# Engineering an antibody Fv against UPF0342 protein CN497_20185

The target is the Bacillaceae UPF0342 protein CN497_20185.

Target sequence: MDVNLYNMTHDFERVLRRSNEFKSLKNIYREVNADPETKKLFNKFHNLQIELQNKQMTGQKIMRDEIEEVQKIGEVVQKNEIIVRLTEAEQRMNILIMELSKIITKPLQELYGKFEER

Starting Fv, numbered sequentially along each chain: VH: EVQLVQSGAEVKKPGESLKISCKGSGYKSRLYYIGWVRQMPGKGLEWMGDIFPSFNIPVYSEKFKVQVTISADKSISTAYLQWSSLKASDTAMYYCARALYFIYGDPSKAFQYWGQGTLVTVSS VL: DIVMTQTPLSLSVTPGQPASISCRSSQSLQESNQPANLHWYLQKPGQSPQLLIYKVSIRASGVPDRFSGSGSGTDFTLKISRVEAEDVGVYYCSQDKLFIVTFGQGTKVEIK

Modelled complex:
Amino acid sequence: MDVNLYNMTHDFERVLRRSNEFKSLKNIYREVNADPETKKLFNKFHNLQIELQNKQMTGQKIMRDEIEEVQKIGEVVQKNEIIVRLTEAEQRMNILIMELSKIITKPLQELYGKFEER
Amino acid sequence: EVQLVQSGAEVKKPGESLKISCKGSGYKSRLYYIGWVRQMPGKGLEWMGDIFPSFNIPVYSEKFKVQVTISADKSISTAYLQWSSLKASDTAMYYCARALYFIYGDPSKAFQYWGQGTLVTVSS
Amino acid sequence: DIVMTQTPLSLSVTPGQPASISCRSSQSLQESNQPANLHWYLQKPGQSPQLLIYKVSIRASGVPDRFSGSGSGTDFTLKISRVEAEDVGVYYCSQDKLFIVTFGQGTKVEIK
Repeated sequence: MDVNLYNMTHDFERVLRRSNEFKSLKNIYREVNADPETKKLFNKFHNLQIELQNKQMTGQKIMRDEIEEVQKIGEVVQKNEIIVRLTEAEQRMNILIMELSKIITKPLQELYGKFEER
Repeated sequence: EVQLVQSGAEVKKPGESLKISCKGSGYKSRLYYIGWVRQMPGKGLEWMGDIFPSFNIPVYSEKFKVQVTISADKSISTAYLQWSSLKASDTAMYYCARALYFIYGDPSKAFQYWGQGTLVTVSS
Repeated sequence: DIVMTQTPLSLSVTPGQPASISCRSSQSLQESNQPANLHWYLQKPGQSPQLLIYKVSIRASGVPDRFSGSGSGTDFTLKISRVEAEDVGVYYCSQDKLFIVTFGQGTKVEIK
């Protein structure tokens, strides 16, 4: 019976969900949500990042006191052990996904030689 | 206060090996990248690659990935840039730099701290 | 790799006058839920580079208010509202989308 690429992709998804990398990330998100102070800090930092993106997209000026607040929150975030562990787990997952994507796309890159736009 | 101190200037001949170092101090967090940036005489900055010491996994520029090896020893807060066989075209200033890292899915490589540079001269 | 193109490559400015440097990427640097990873550096003569602006518009610690950054998509600008003698050097933009860093070719700023 021939292997369907679609079915193989779903198998990779299943294996990824059971990986130590994904389980670790899932558990750390639970830790963030279970600690009210960490959750508040995480949400505040996340919302500031979104606000900065929106201002950049619309050309709005970012004021000095807004910059200072982002810097202060960033320093506090970097000292929160739960958020530090979350960041490390996210970075590990991102590198894994990047490596898997390179493997998946390698046949096309080899065939065309000019598939570098991605 | 974060400081990056690089190993001293090197004068080498083509074909020789070389390993230069970047020792960091004053870190407040283990969330950082150490990158290597080449600057050829009279030219601009070129990112060669970097490493996240917590996993000791380097990421390379395609241009440099077969030319150099990037590694780290987190027990002594030191990153390395290594050539197995130098060429005259490797004559350049080499900087290490520590990236500012923003938490929550943002692997930003804004290099906030820079070493003093290591001048490598390769001539026959 | 994403190519970063700076204009102008050289700029001669009278002290106290404004300066503007453009940086264009070969593809969009837009992120879905955070600012673009577009940064600006100054390398003064004989010195290591120093970070001026990160994530398009955020000034690094100790950077004067006369420096500002803006832009989105593929087009980004560094502005100096009033150039001072200490601002002489080569300005670089950089991006780090998908873990790969590329620099612009640099803009040399001089005082005339």

All structures here, and all effects on binding, are computed rather than measured.

## The VH loops and CDR-L1

The first candidate models VH P107G, in CDR-H3, and it appears to impair predicted binding. VH P107 only grazes target Q91, yet with glycine the Fv cannot be placed reliably on the target. Proline restricts the backbone and glycine frees it, so loop shape may matter more than contact here. The starting Fv remains the working design.

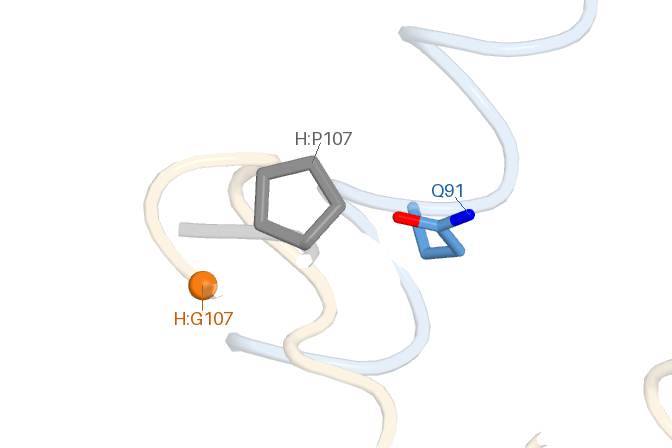
VH P107G near target Q91, laid onto the earlier pose, with the old side chain gray, the new residue orange and the target blue. Here and below, any dashes link polar atoms that lie close in one sampled model; a bond that most other predictions lack is treated as absent in the text.

If we introduce VH R30W with VL E31T and R59Q, we see looser predicted binding. In CDR-H1, R30 forms salt bridges with target E81 and E88, which tryptophan cannot do. VL E31 skims target Q53, while VL R59 lies near the like-charged target R64. Losing the bridges may outweigh any relief of repulsion, but the candidate has no dependable pose and the three effects cannot be separated.

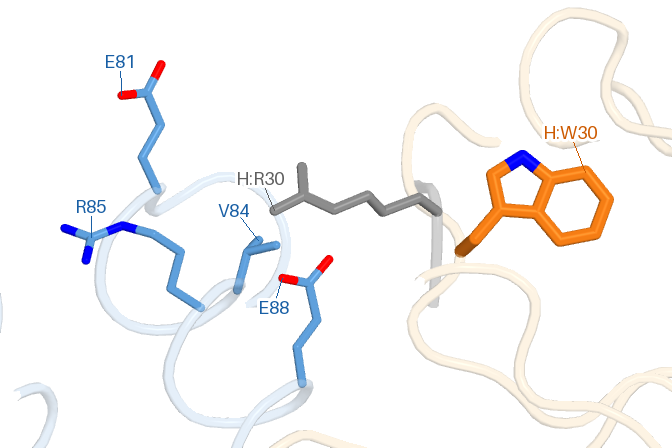
VH R30W beside target E81, V84, R85 and E88.

Under VL E31L and Q34N, both in CDR-L1, the computed affinity moves downward. Both original residues meet target Q53, VL E31 lightly and VL Q34 through a backbone hydrogen bond. The new binding geometry is uncertain, so neither change can be singled out.

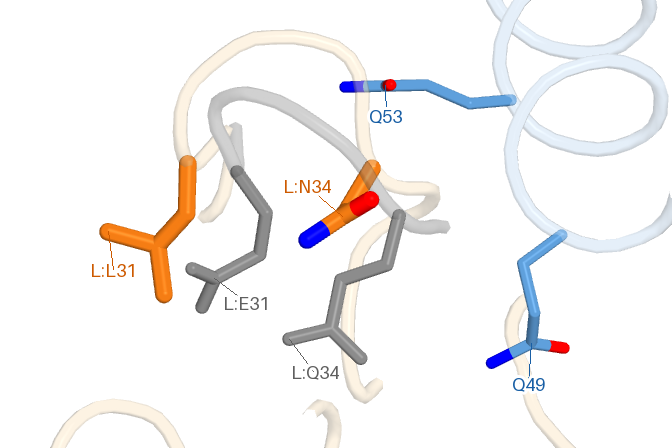
VL Q34N and E31L, laid onto the earlier pose, with target Q49 and Q53.

The VH L31Q variant is predicted to be less able to bind. This CDR-H1 leucine rests against target V84, T87 and E88, whereas glutamine gives no convincing complex. A polar amide probably suits the valine and threonine methyl groups less well.

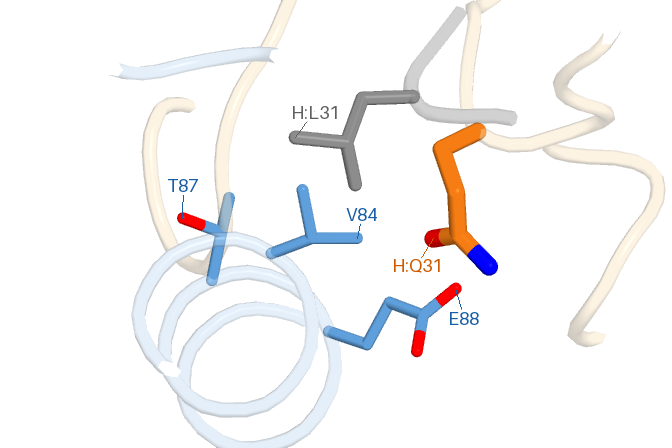
VH L31Q, laid onto the earlier pose, with target V84, T87 and E88.

VH S54N with P107I appears detrimental to modeled binding. VH S54, in CDR-H2, just reaches target E88, and the candidate's own contacts cannot be assigned. Both candidates lacking VH P107 fare worse, which is consistent with a structural role for proline, although the asparagine may contribute.

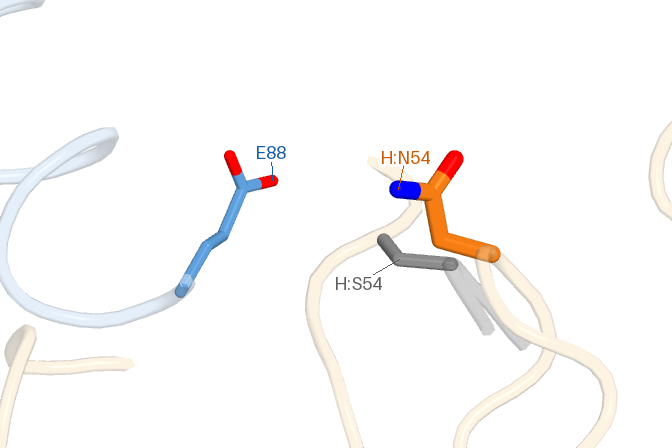
VH S54N, laid onto the earlier pose, near target E88.

## The target helix around Q91

Modeled next, still on the starting Fv, are VH F55S and I103F, which appear to enhance predicted binding. In CDR-H2, a ring lying against target E88 and R92 gives way to a serine that hydrogen-bonds to target Q91. VH position 103, in CDR-H3, trades a glancing contact with target F45 for one with Q49.

The Fv also shifts. VH R30 and L31 leave target E88, VH S54 settles against it, and VH S29 and L31 engage target Q78. This reseating may explain the gain. The candidate becomes the working design.

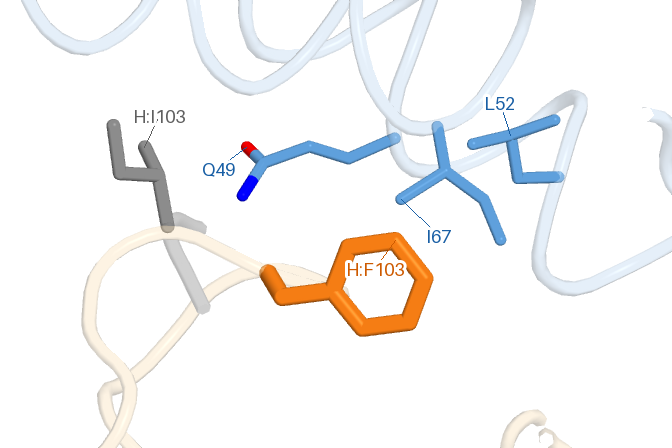
VH I103F with target Q49, L52 and I67, the old binder laid onto the new pose.

If we introduce VH L31Q into this background, we see much looser predicted binding. The leucine now lies against target Q78, V84 and T87, and glutamine again yields no reliable pose. A loss in two backgrounds suggests that this patch prefers a hydrophobic partner.

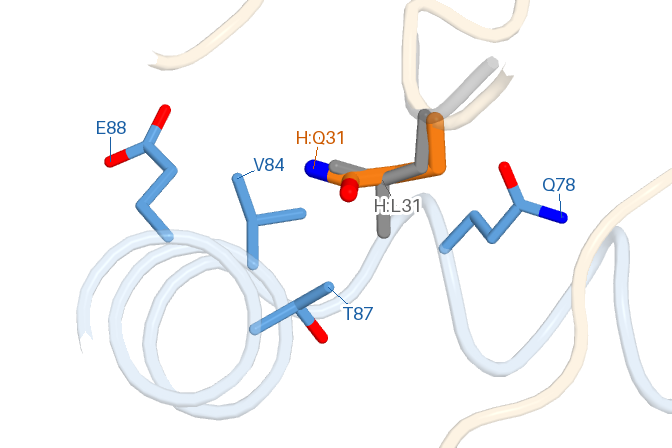
VH L31Q, laid onto the earlier pose, with target Q78, V84, T87 and E88.

Under VH I57V, VH F103I and VL F99L, the predicted affinity moves upward. In CDR-H2, the shorter valine keeps target I95 and lets go of R92. The restored VH I103 makes no consistent contact, so phenylalanine there seems dispensable. In CDR-L3, leucine retains target N94 and M98 and adds I95, perhaps fitting the helix more closely than a flat ring. The credit belongs to the set, and all three changes enter the working design.

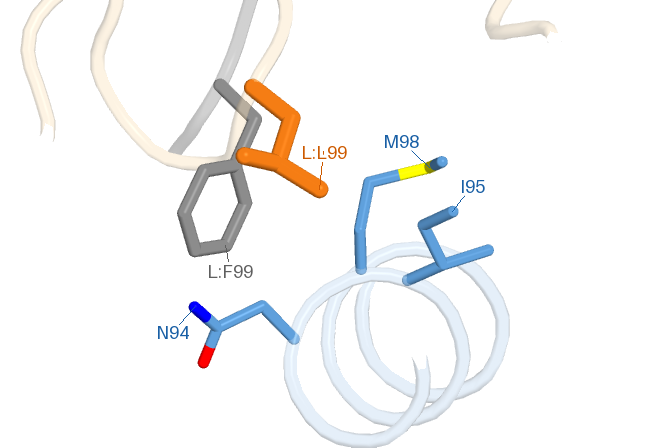
VL F99L against target N94, I95 and M98.

## CDR-H3 and the surrounding loops

The VH D106I variant is expected to be far less able to bind. The CDR-H3 aspartate brushes target Q53, while isoleucine finds no lasting partner. The Fv shifts, and VL I58 loses its contact with target I67. A bulky, β-branched residue may distort the loop, with effects reaching the other chain.

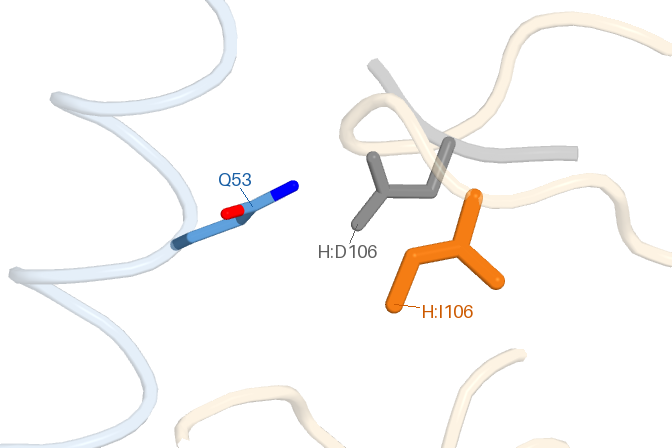
VH D106I near target Q53.

VL Q34G appears inconsequential for predicted binding. The CDR-L1 glutamine lies against target Q53, whereas glycine only grazes target M57. Elsewhere, VH R30 gains contact with target V84. The glutamine side chain seems to add little, but the working design keeps it.

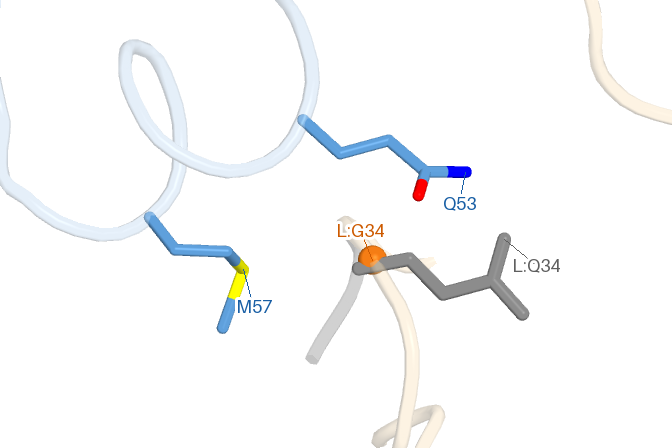
VL Q34G with target Q53 and M57.

The next model combines VH S55Y, VH F102Y and VL I100M, and predicted binding is severely impaired. VH Y55 replaces the hydrogen bond to target Q91 with packing against R92 and I95. VH Y102 keeps target T87 but loses F45, possibly because its hydroxyl is unwelcome in nonpolar surroundings. VL M100, in CDR-L3, gives up target M98 for a faint contact with K102.

The Fv shifts, so that VH R30 regains target E88 while VH S29 and L31 lose target Q78. This resembles the starting arrangement, which also has a ring at VH position 55, though no single change is isolated.

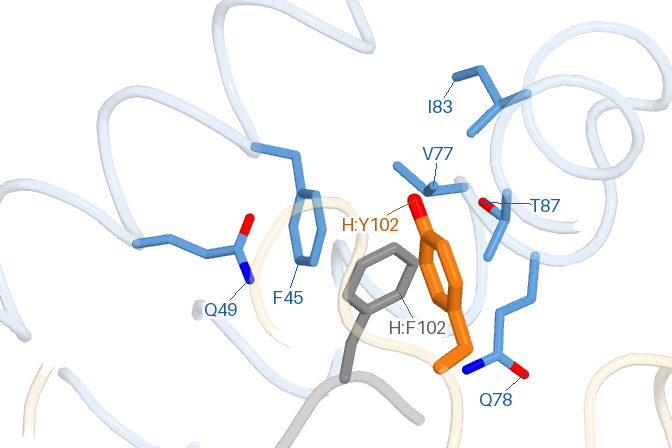
VH F102Y among target F45, Q49, V77, Q78, I83 and T87.

If we introduce VL N33L, we see far looser computed binding. The CDR-L1 asparagine lightly touches target Q53 and M57, and leucine keeps only the first. So small a difference in contacts does not explain the loss.

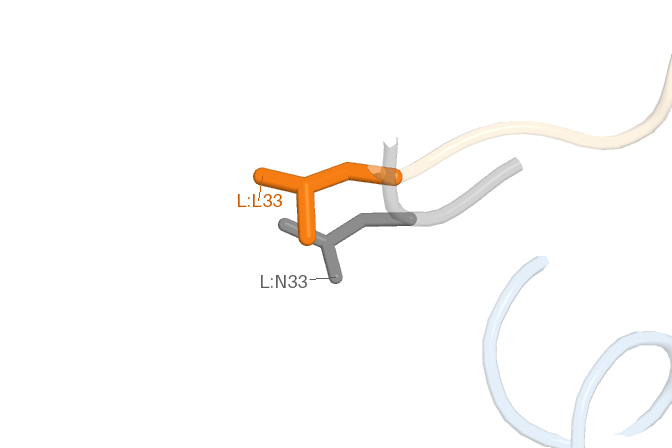
VL N33L, with no target residue near enough to be drawn.

Under VH R30N, F52Q and Y101N, the predicted affinity moves sharply downward. VH R30 pairs with target E81 and hydrogen-bonds to the backbone of target Q78. VH F52 and Y101 both cover target Q91, and the tyrosine also reaches T87. The candidate has no credible pose, plausibly because it removes a charge and two rings across all three VH loops.

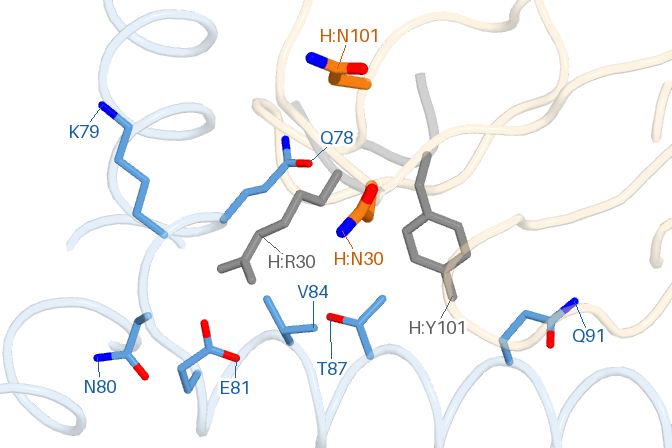
VH Y101N and R30N, laid onto the earlier pose, with target residues including Q78, E81, T87 and Q91.

The VH D106G variant is predicted to leave the Fv better able to bind. Aspartate skims target Q53, and glycine skims both Q49 and Q53. The clearer differences lie elsewhere: VH R30 packs against target Q78, and VH Y33 packs against and hydrogen-bonds to target Q91 as VH S55 loses its bond there. Isoleucine also removes the charge yet fares badly, so glycine's small size or flexibility is the likelier cause. The change joins the working design.

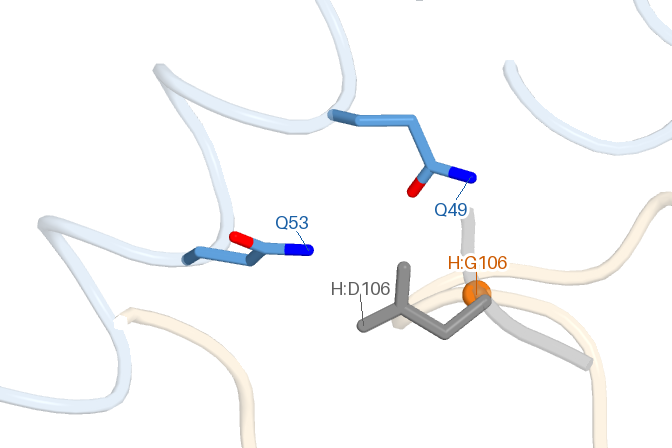
VH D106G near target Q49 and Q53.

VH S54E with VL S57N and L98W appears strongly detrimental to predicted binding. VH S54 hydrogen-bonds to target E88. Glutamate lies against target V84 and E88, bringing two negative charges together. VL N57, in CDR-L2, preserves the hydrogen bond to target Q56. VL L98, in CDR-L3, brushes target I97, M98 and S101, but tryptophan reaches only M98. VL D65 also loses its salt bridge to target R64. Repulsion is a plausible contributor, though it is not tested alone.

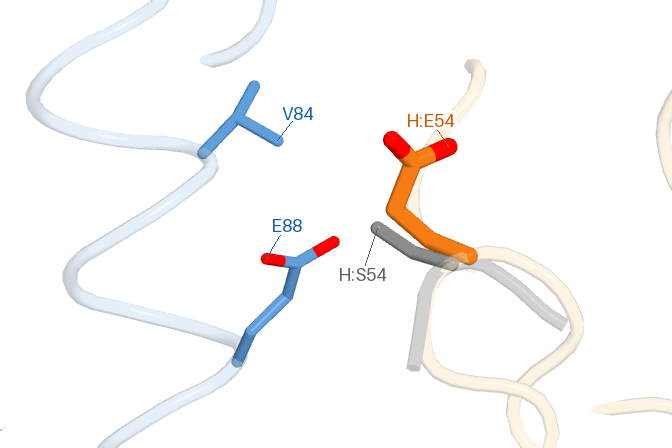
VH S54E beside target V84 and E88.

## The interface as a whole

The best design carries VH F55S, I57V and D106G with VL F99L, and its predicted binding is far better than that of the starting Fv.

Final sequence: VH: EVQLVQSGAEVKKPGESLKISCKGSGYKSRLYYIGWVRQMPGKGLEWMGDIFPSSNVPVYSEKFKVQVTISADKSISTAYLQWSSLKASDTAMYYCARALYFIYGGPSKAFQYWGQGTLVTVSS VL: DIVMTQTPLSLSVTPGQPASISCRSSQSLQESNQPANLHWYLQKPGQSPQLLIYKVSIRASGVPDRFSGSGSGTDFTLKISRVEAEDVGVYYCSQDKLLIVTFGQGTKVEIK

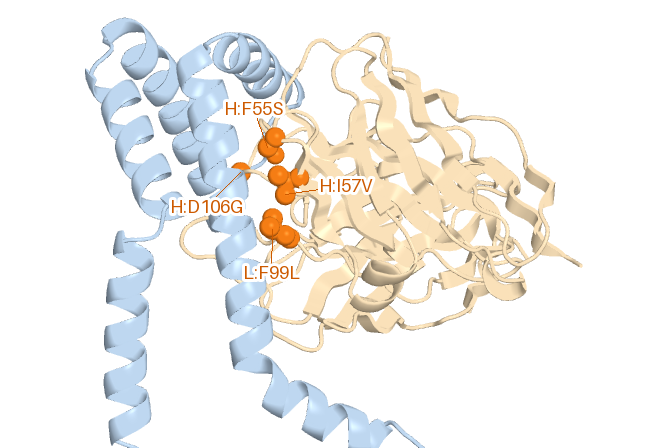
The final complex, with the target pale blue, the Fv pale orange and side chains that differ from the start as orange spheres.

The predictions favor hydrophobic and aromatic side chains along the target's helices. VH L31, the best-tested example, covers target Q78, V84 and T87. VH Y33, F52 and Y101 surround target Q91. VH F102 sits among target F45, V77 and I83, and VH Y104 lies against target L52, Q56 and I67. Aliphatic VH V57 and VL L99 and I100 meet the target's I95 and M98 patch.

Polar partners complete the modeled interface. VH R30 pairs with target E81 and VL D65 with target R64, while VH S29, VH S54 and VL S57 hydrogen-bond to target Q78, E88 and Q56, respectively. In the loops, the predictions favor VH G106, VH P107 and VL N33, despite their sparse contacts.

They disfavor glutamine at VH 31, isoleucine at VH 106, glycine at VH 107 and leucine at VL 33. On the weaker evidence of combined changes, they also disfavor an acid at VH 54, a ring at VH 55, tyrosine at VH 102, and the removal of VH R30 or the aromatic residues around target Q91.